Interviewer: The target is a DUF1540 domain-containing protein from Eubacteriales, and the binder is a 91-residue minibinder.
Target sequence: MTSLQCDVKNCANFRDGCCCRPSIQVEGCTARGCDQTYCSSFQEKDGAFSNSCSCSVPNTALEIRCTAGNCVHQKNNACTASMISVCGSTACRKDETECASFSLN
Starting binder: SLLERYMKEFVIEIMNSEHFKEMVEEIYEEKRRSGLSEKEVREKLIDAFRVLLRKRMHVFFKKYNMESLSDEQRLELVKRMMKIFKELYLN

Modelled complex:
Amino acid sequence: MTSLQCDVKNCANFRDGCCCRPSIQVEGCTARGCDQTYCSSFQEKDGAFSNSCSCSVPNTALEIRCTAGNCVHQKNNACTASMISVCGSTACRKDETECASFSLN
Amino acid sequence: SLLERYMKEFVIEIMNSEHFKEMVEEIYEEKRRSGLSEKEVREKLIDAFRVLLRKRMHVFFKKYNMESLSDEQRLELVKRMMKIFKELYLN
Repeated sequence: MTSLQCDVKNCANFRDGCCCRPSIQVEGCTARGCDQTYCSSFQEKDGAFSNSCSCSVPNTALEIRCTAGNCVHQKNNACTASMISVCGSTACRKDETECASFSLN
Repeated sequence: SLLERYMKEFVIEIMNSEHFKEMVEEIYEEKRRSGLSEKEVREKLIDAFRVLLRKRMHVFFKKYNMESLSDEQRLELVKRMMKIFKELYLN
């Protein structure tokens, strides 16, 4: 489990700097920098999907699945960092997000 | 202005990034393979830069202590930086 700070306000799973999902997926199998990663669990808030988070307490820690094998924190397709930050406060698409905690091995 | 200088420097930094260069290479490979028009190439270059710019804006806000800006102000800066990109890269 990894603490998540997320500022992707246009995501349907966003709540108060946290994520309402029990897990997310970060993509970046060939990434050599933050800008080559993204949260593939991003879901745009505008649309037919419910944007109400039914969790009574935002998830401060969740499972982070990650394909960024060049990152020092990635092991066995999962993040081993104690805390990460996902950024994209102006994002309208999933590829406009990034893992700001990516660190090249 | 100082802000305009900072925005221009940030735009140039993204233009010179490995990720943007890879996206540009992919666009020109598609042009050769599929015969994209000059208009289609231009539209793809603009979209590629916009994606990276929006992705990287948090770096700009943190560097210049602008994390308190409203969402409207943040989007306005993105719009201004897109104009700078078009002037520098697309003439």
Every structure and binding effect discussed here is a computer prediction, and nothing has been measured. The first step is V51R/L52I/E72K. What do those residues do beforehand?

Designer: Val51, in the binder's helix 3, packs against the target's Asp95 and Glu96. Leu52 beside it only grazes target Asp35, and Glu72 in helix 4 has no steady contact. The triple change comes out behind in the prediction, so the starting design remains the parent. Arg51 does form a salt bridge with target Asp95, but it also sits near target Arg93, and binder Arg54 loses its salt bridge with target Glu96. Repulsion between the two arginines probably offsets the new pairing.

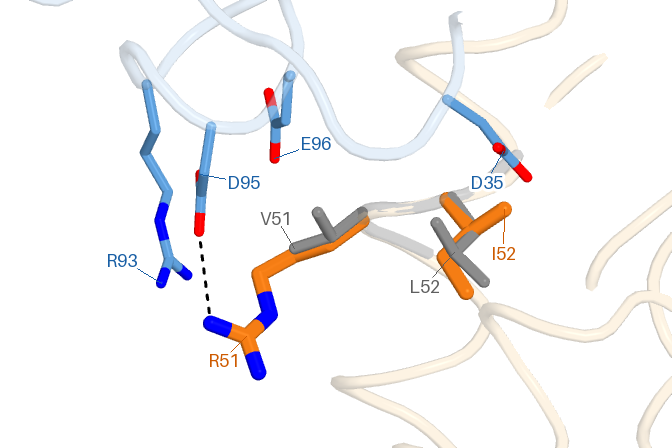
Close-up of V51R and L52I near target Asp35, Arg93, Asp95 and Glu96, with the old side chains gray, the new ones orange and the target's residues blue. In every panel, a dashed line is a polar contact in that particular model; the description keeps to bonds found in a majority of the models.

Interviewer: Next is H19R/L52A/R54H. What is at stake there?

Designer: His19, in helix 2, hydrogen-bonds to the backbone of target Asp35 and packs on target Asp35 and Gln36. Arg54, in helix 3, bonds through its own backbone to target Thr90 and pairs its charge with target Glu96. Leu52 has only its slight touch on target Asp35. Computed binding goes down sharply, and the parent stays. The model no longer places the binder reliably, so there are no new contacts to read. One likely factor is that histidine is shorter than arginine and mostly uncharged, a weaker partner for Glu96.

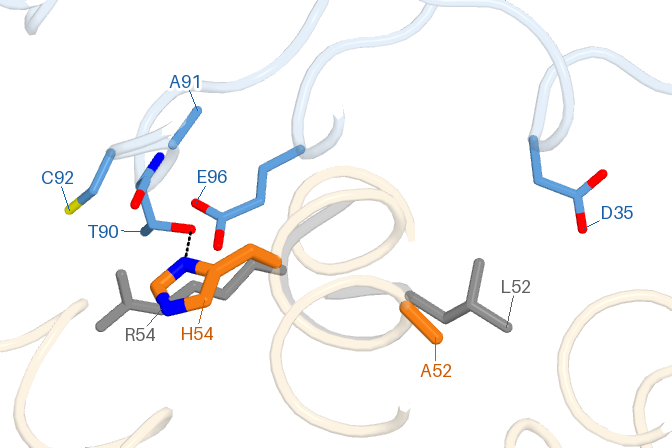
Close-up of R54H and L52A, with target Asp35, Thr90, Ala91, Cys92 and Glu96.

Interviewer: Then L52A/K55A, two alanines in helix 3. What does Lys55 do?

Designer: A great deal. Its side chain hydrogen-bonds to the backbone of target Asp35 and Thr37, and it packs along target Asp35, Glu96, Thr97 and Glu98. Leu52 adds little direct contact. The pair is predicted to destabilize the complex strongly, and the parent is kept. No dependable arrangement comes back for the variant. Alanine has neither the length nor the charge to replace lysine among those acidic residues, which probably matters, though Leu52 changes too.

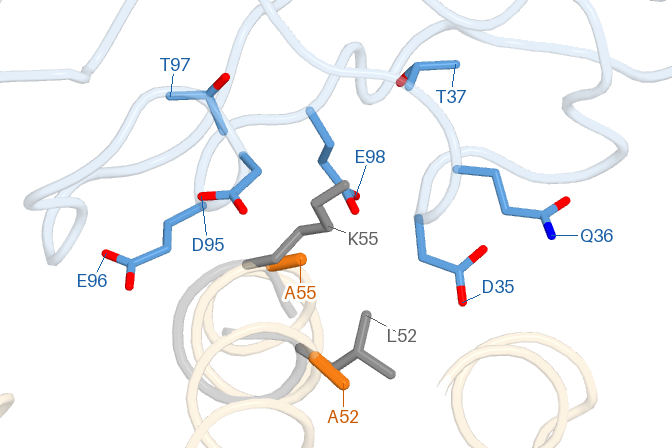
Close-up of K55A and L52A laid onto the earlier design's pose, with target Asp35, Gln36, Thr37, Asp95, Glu96, Thr97 and Glu98.

Interviewer: H58L/R74H/L75K touches two helices. What are the old contacts?

Designer: His58, in helix 3, packs on target Cys87 and Glu98 and hydrogen-bonds to Glu98. In helix 4, Arg74 bonds to target Ser89 while sitting near the like-charged Lys9, and Leu75 packs on target Thr90. The variant is far inferior by the score, so the parent is unchanged. Its position on the target is too uncertain to list contacts. Leucine's side chain cannot hydrogen-bond to Glu98, a plausible part of the loss, but the three changes are not separated.

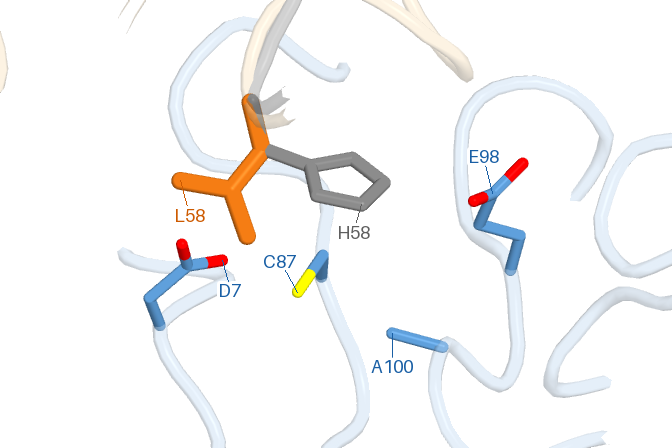
Close-up of H58L laid onto the earlier design's pose, with target Asp7, Cys87, Glu98 and Ala100.

Interviewer: The following step is H19I/R56P/D71N/L75F. Which contacts does it put in play?

Designer: His19 holds target Asp35 and Gln36, as before. Arg56, in helix 3, packs on target Asp35 and Glu98 and forms a salt bridge with Glu98. Asp71, in helix 4, pairs with target Lys9, and Leu75 packs on Thr90. By the prediction, this falls far behind the parent, which stays in place. The modelled complex cannot be trusted in detail. Proline tends to disrupt helices, so R56P may harm the binder's own shape as well as removing a charge.

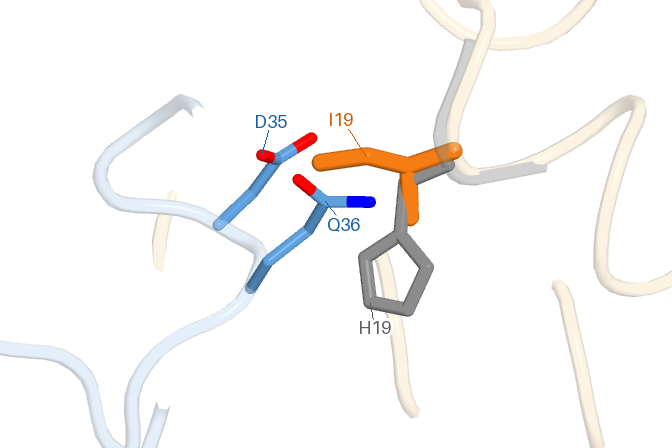
Close-up of H19I laid onto the earlier design's pose, with target Asp35 and Gln36.

Interviewer: What about H19R/E22K/R54Y/L75Y?

Designer: Glu22, in helix 2, hydrogen-bonds to target Gln36. The other three have the roles already described: His19 at Asp35 and Gln36, Arg54 at Thr90 and Glu96, Leu75 at Thr90. Computed binding drops by a wide margin, and the parent holds. Again the binder has no settled position in the model. Tyrosine at 54 brings an aromatic ring but no positive charge for target Glu96, which may contribute.

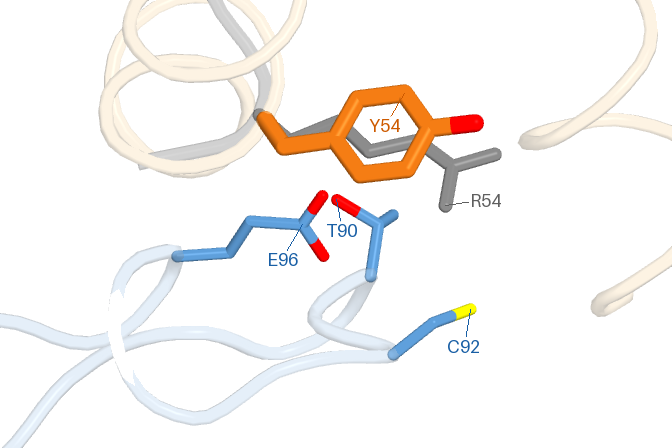
Close-up of R54Y, with target Thr90, Cys92 and Glu96.

Interviewer: R54K/R74K swaps two arginines for lysines. What could shift?

Designer: Arg54 has its backbone bond to target Thr90 and its salt bridge with Glu96. Arg74 has its hydrogen bond to target Ser89, close to Lys9. The double change is superior by the score and becomes the new parent. Lys54 keeps the salt bridge, now packs on Thr90 too, and its side chain bonds to Thr90's backbone. Lys74 loses the Ser89 bond and still sits near Lys9, while Leu52 now packs on target Asp35. Keeping a positive charge opposite Glu96 probably explains why position 54 tolerates the swap; which change brings the gain is unresolved.

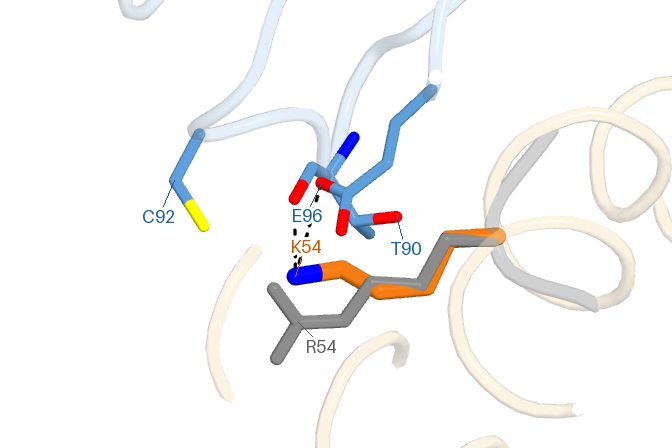
Close-up of R54K, with target Thr90, Cys92 and Glu96.

Interviewer: On that parent, H19S/L52Y/K74Y. What do the three residues offer?

Designer: His19 still bonds to the backbone of target Asp35 and packs on Asp35 and Gln36. Leu52 packs on Asp35, and Lys74 has only its like-charged neighbor, target Lys9. The step is predicted to destabilize the complex severely, so the parent carries on. The variant's contacts cannot be assigned with confidence. Serine is much smaller than histidine and would fill less space beside Asp35 and Gln36, one possible reason among three changes.

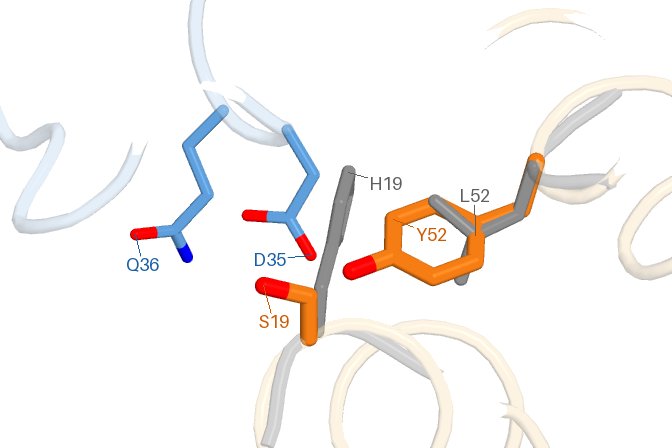
Close-up of H19S and L52Y laid onto the earlier design's pose, with target Asp35 and Gln36.

Interviewer: Now D47E/V51R/K54R/D71N, with arginine at 51 again. What is there to begin with?

Designer: Asp47, in helix 3, forms a salt bridge with target Arg93, and Asp71 forms one with target Lys9. Val51 packs on target Asp95 and Glu96, and Lys54 engages Thr90 and Glu96. This comes out far behind in the prediction, and the parent is retained. Here the contacts are readable. Glu47 makes no steady contact despite keeping the charge, Asn71 only brushes target Asn10 and Ser89, and Arg54 lacks the Glu96 salt bridge. Arg51 pairs with Asp95, again near Arg93, and Lys55 gains a bond to Asp95's backbone. The lost charge pairs probably outweigh these gains.

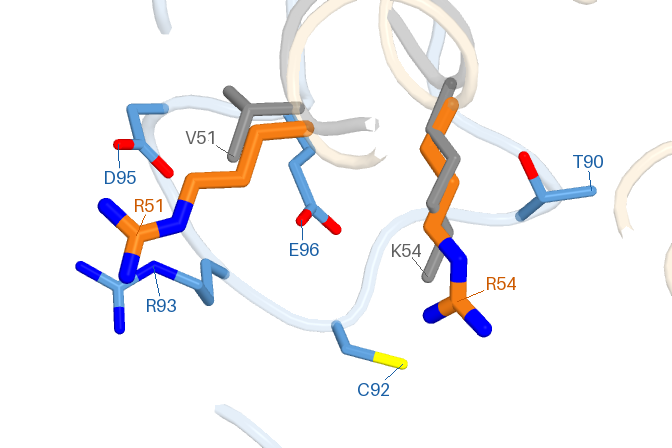
Close-up of K54R and V51R, with target Thr90, Cys92, Arg93, Asp95 and Glu96.

Interviewer: E22I/R56I/L75A comes next. What do those positions hold?

Designer: Glu22 bonds to target Gln36, Arg56 pairs with target Glu98 and packs on Asp35, and Leu75 packs on Thr90. Computed binding goes down by a large amount, leaving the parent as it was. The model offers no firm view of the new interface. Isoleucine has no charge to pair with Glu98, so R56I is a reasonable suspect, not a proven one.

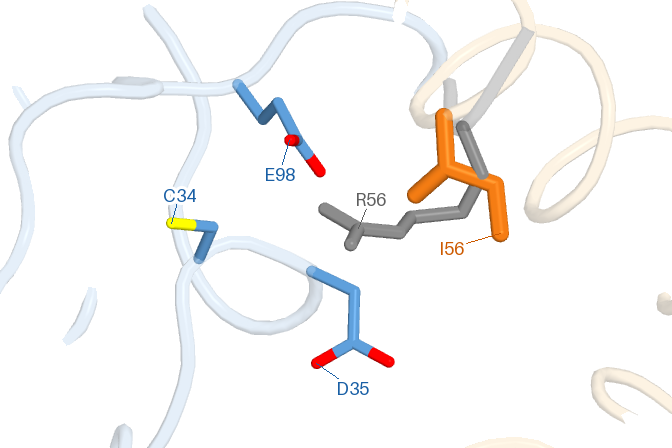
Close-up of R56I laid onto the earlier design's pose, with target Cys34, Asp35 and Glu98.

Interviewer: S17R/V51A/K54R changes a loop and helix 3. What is the starting point?

Designer: Ser17, in a loop, has no steady target contact. Val51 packs on target Asp95 and Glu96, and Lys54 holds Thr90 and Glu96. The trio is predicted to stabilize the complex and becomes the parent. Arg17 forms a salt bridge with target Asp35. Ala51 keeps only the Glu96 contact, Arg54 keeps its salt bridge and bonds to Thr90 through its own backbone, and Phe61, in helix 3, now packs on Thr90. The new charge pair at Asp35 likely helps, though its share is not isolated.

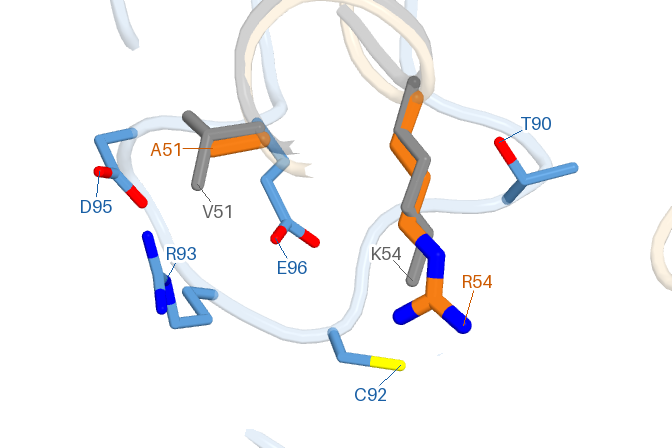
Close-up of K54R and V51A, with target Thr90, Cys92, Arg93, Asp95 and Glu96.

Interviewer: And E22K/L52F/R54K/K55E?

Designer: Glu22 bonds to target Gln36, Leu52 is back to grazing Asp35, and Arg54 holds Thr90 and Glu96. Lys55's side chain now bonds to the backbone of target Asp35, Thr37 and Thr97. The variant is inferior by the score, and heavily so; the parent remains. Its placement is unreliable. Glutamate at 55 would put a negative charge among target Asp35, Glu96 and Glu98, where repulsion is likely.

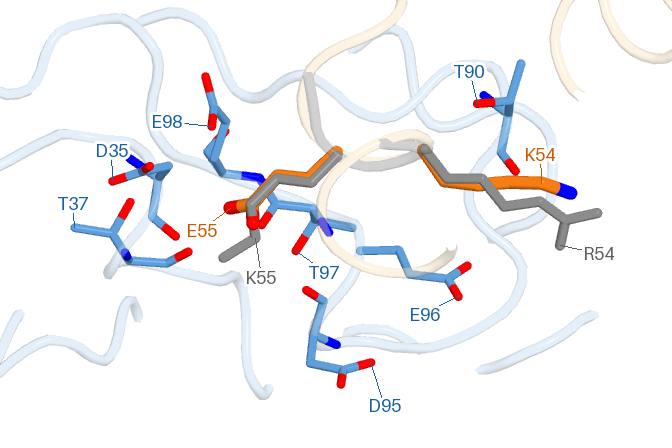
Close-up of K55E and R54K laid onto the earlier design's pose, with target Asp35, Thr37, Thr90, Asp95, Glu96, Thr97 and Glu98.

Interviewer: D47N/A51L/L52F/F61I stays within helix 3. What is the parent doing there?

Designer: Asp47 pairs with target Arg93, Ala51 packs on Glu96, Leu52 touches Asp35 lightly, and Phe61 packs on Thr90. The prediction puts this far behind, so the parent stands. Asn47 and Ile61 have no steady contact. Leu51 moves to target Asp95, and Phe52 does pack on Asp35, but His19, Glu22 and Lys55 each lose a contact elsewhere. Asparagine has no charge to pair with Arg93, which probably accounts for part of the drop.

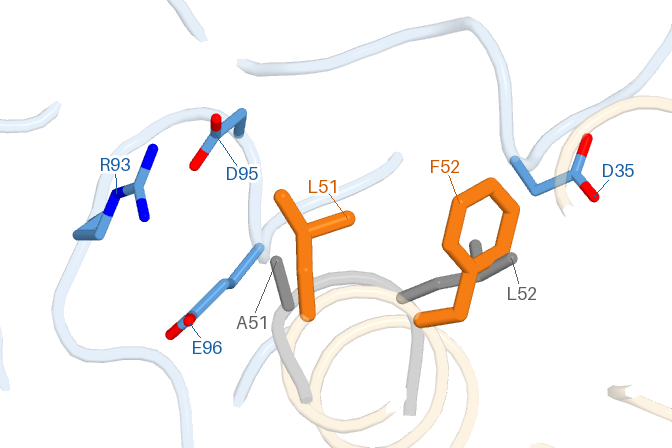
Close-up of A51L and L52F, with target Asp35, Arg93, Asp95 and Glu96.

Interviewer: Then E22M/S34N/L75E/M81Q. Which of these residues touch the target?

Designer: Two do: Glu22 bonds to target Gln36, and Leu75 packs on Thr90. Ser34, in helix 2, and Met81, in helix 4, have no steady contact. Computed binding goes up, and all four changes carry forward in the new parent. The contacts don't explain it. Met22 and Glu75 barely reach their old partners, Asn34 and Gln81 touch nothing steadily, and Arg54 trades its Glu96 salt bridge for a side-chain bond to Thr90's backbone.

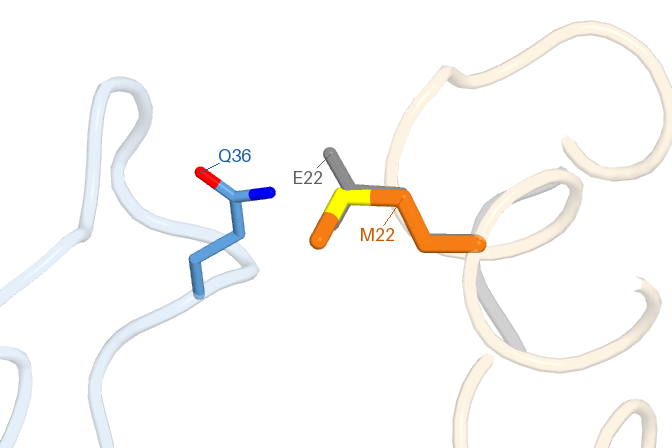
Close-up of E22M, with target Gln36.

Interviewer: R17S/A51V restores two original residues. What would be given up?

Designer: Arg17's salt bridge with target Asp35, and Ala51's packing on Glu96. The reversal comes out behind in the prediction, and the parent keeps both residues. Ser17 makes no steady contact. Val51 regains Asp95 alongside Glu96, and Lys55 bonds to Asp95's backbone but no longer packs on Thr97. Losing the charge pair at Asp35 is the likelier cost, since Val51 adds contact.

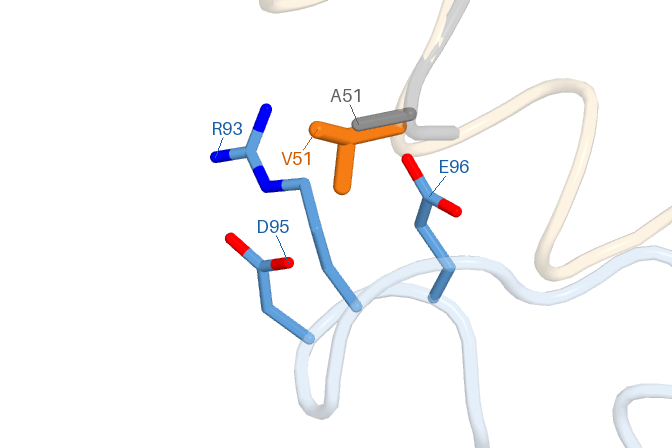
Close-up of A51V, with target Arg93, Asp95 and Glu96.

Interviewer: L52K/K55N, side by side with Lys55's network?

Designer: Yes: Lys55 bonds to the backbone of target Asp35, Thr37 and Thr97 and packs on Asp35, Glu96, Thr97 and Glu98, while Leu52 grazes Asp35. The pair is predicted to weaken the complex greatly, and the parent persists. No trustworthy pose emerges. Asparagine is shorter than lysine and uncharged, so it probably cannot cover the same acidic stretch.

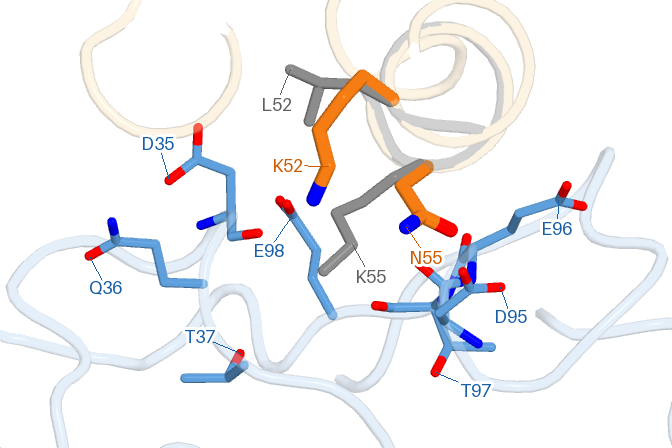
Close-up of K55N and L52K laid onto the earlier design's pose, with target Asp35, Gln36, Thr37, Asp95, Glu96, Thr97 and Glu98.

Interviewer: What does R17H/D47Y/F61Y put at risk?

Designer: Two salt bridges, Arg17 with target Asp35 and Asp47 with target Arg93, plus Phe61's packing on Thr90. By the score the variant is far inferior, and the parent is untouched. The model cannot settle how it would sit. Tyrosine at 47 is bulky and lacks the negative charge that Arg93 pairs with, a likely contributor.

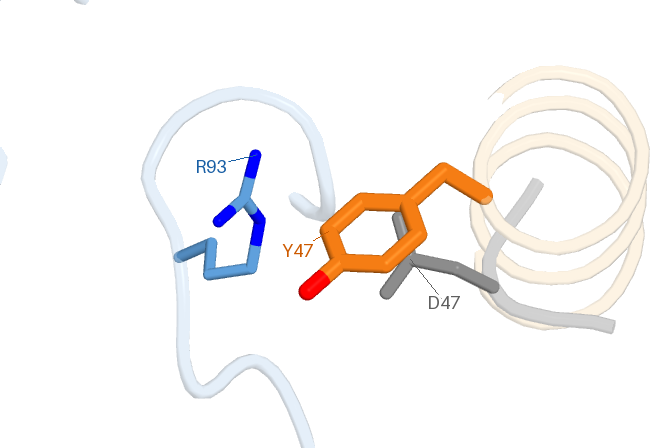
Close-up of D47Y, with target Arg93.

Interviewer: And E4K/D71S/R80M?

Designer: Only Asp71 has a steady contact, its salt bridge with target Lys9. Glu4, in helix 1, and Arg80, in helix 4, have none. Computed binding is essentially level, so the parent is not replaced. None of the three new residues makes a steady contact. The Lys9 salt bridge therefore seems to add little here, unless another change compensates.

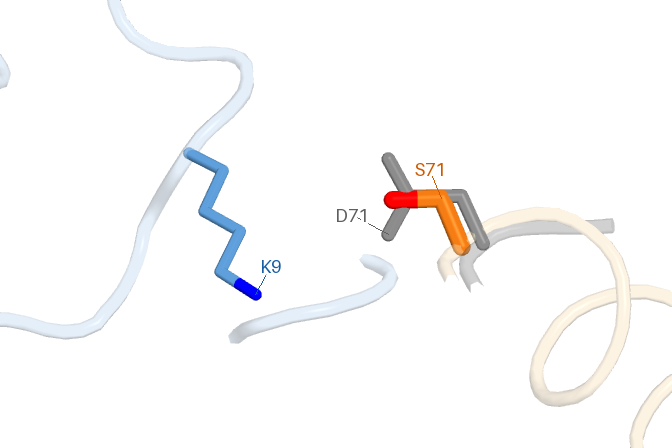
Close-up of D71S, with target Lys9.

Interviewer: Which design finishes on top?

Designer: The parent that gained E22M/S34N/L75E/M81Q. Against the start it carries S17R, E22M, S34N, V51A, R74K, L75E and M81Q, and it is predicted to be far superior.
Final binder: SLLERYMKEFVIEIMNREHFKMMVEEIYEEKRRNGLSEKEVREKLIDAFRALLRKRMHVFFKKYNMESLSDEQKEELVKRQMKIFKELYLN

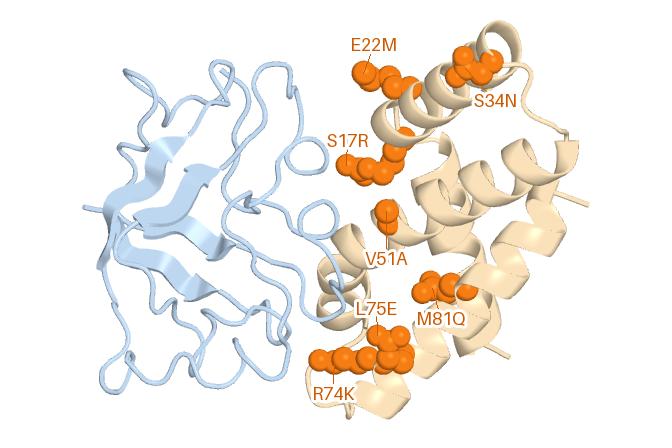
The whole final complex, with the target pale blue, the binder pale orange and the side chains that differ from the start shown as orange spheres.

Interviewer: What does this target want from a binder?

Designer: The predictions favor positive side chains facing its acidic loop. Lys55 is the center: alanine, glutamate and asparagine all accompany large losses. Arg56 pairs with target Glu98, and proline and isoleucine fare badly there. Position 54 accepts arginine or lysine in some combinations, but not histidine or tyrosine. Arg17 looks useful opposite Asp35.

Around target Arg93 the need reverses. Asp47 suits it, and glutamate, asparagine and tyrosine all sit in failing sets. Position 51 seems to want something small: alanine appears in a gain, while arginine, leucine and a return to valine appear in losses.

His19, His58 and Phe61 are best kept, as every set replacing them does worse. So does every set altering Leu52, despite its slight contact. Helix 4 is less clear. Asp71 may be dispensable, lysine is acceptable at 74, and glutamate at 75 belongs to a gain the contacts don't explain. Most changes were tested together, so these are leanings, not isolated effects. Above all, avoid negative charge at 55, and avoid trading away the charge pairs at Asp35, Arg93 and Glu98.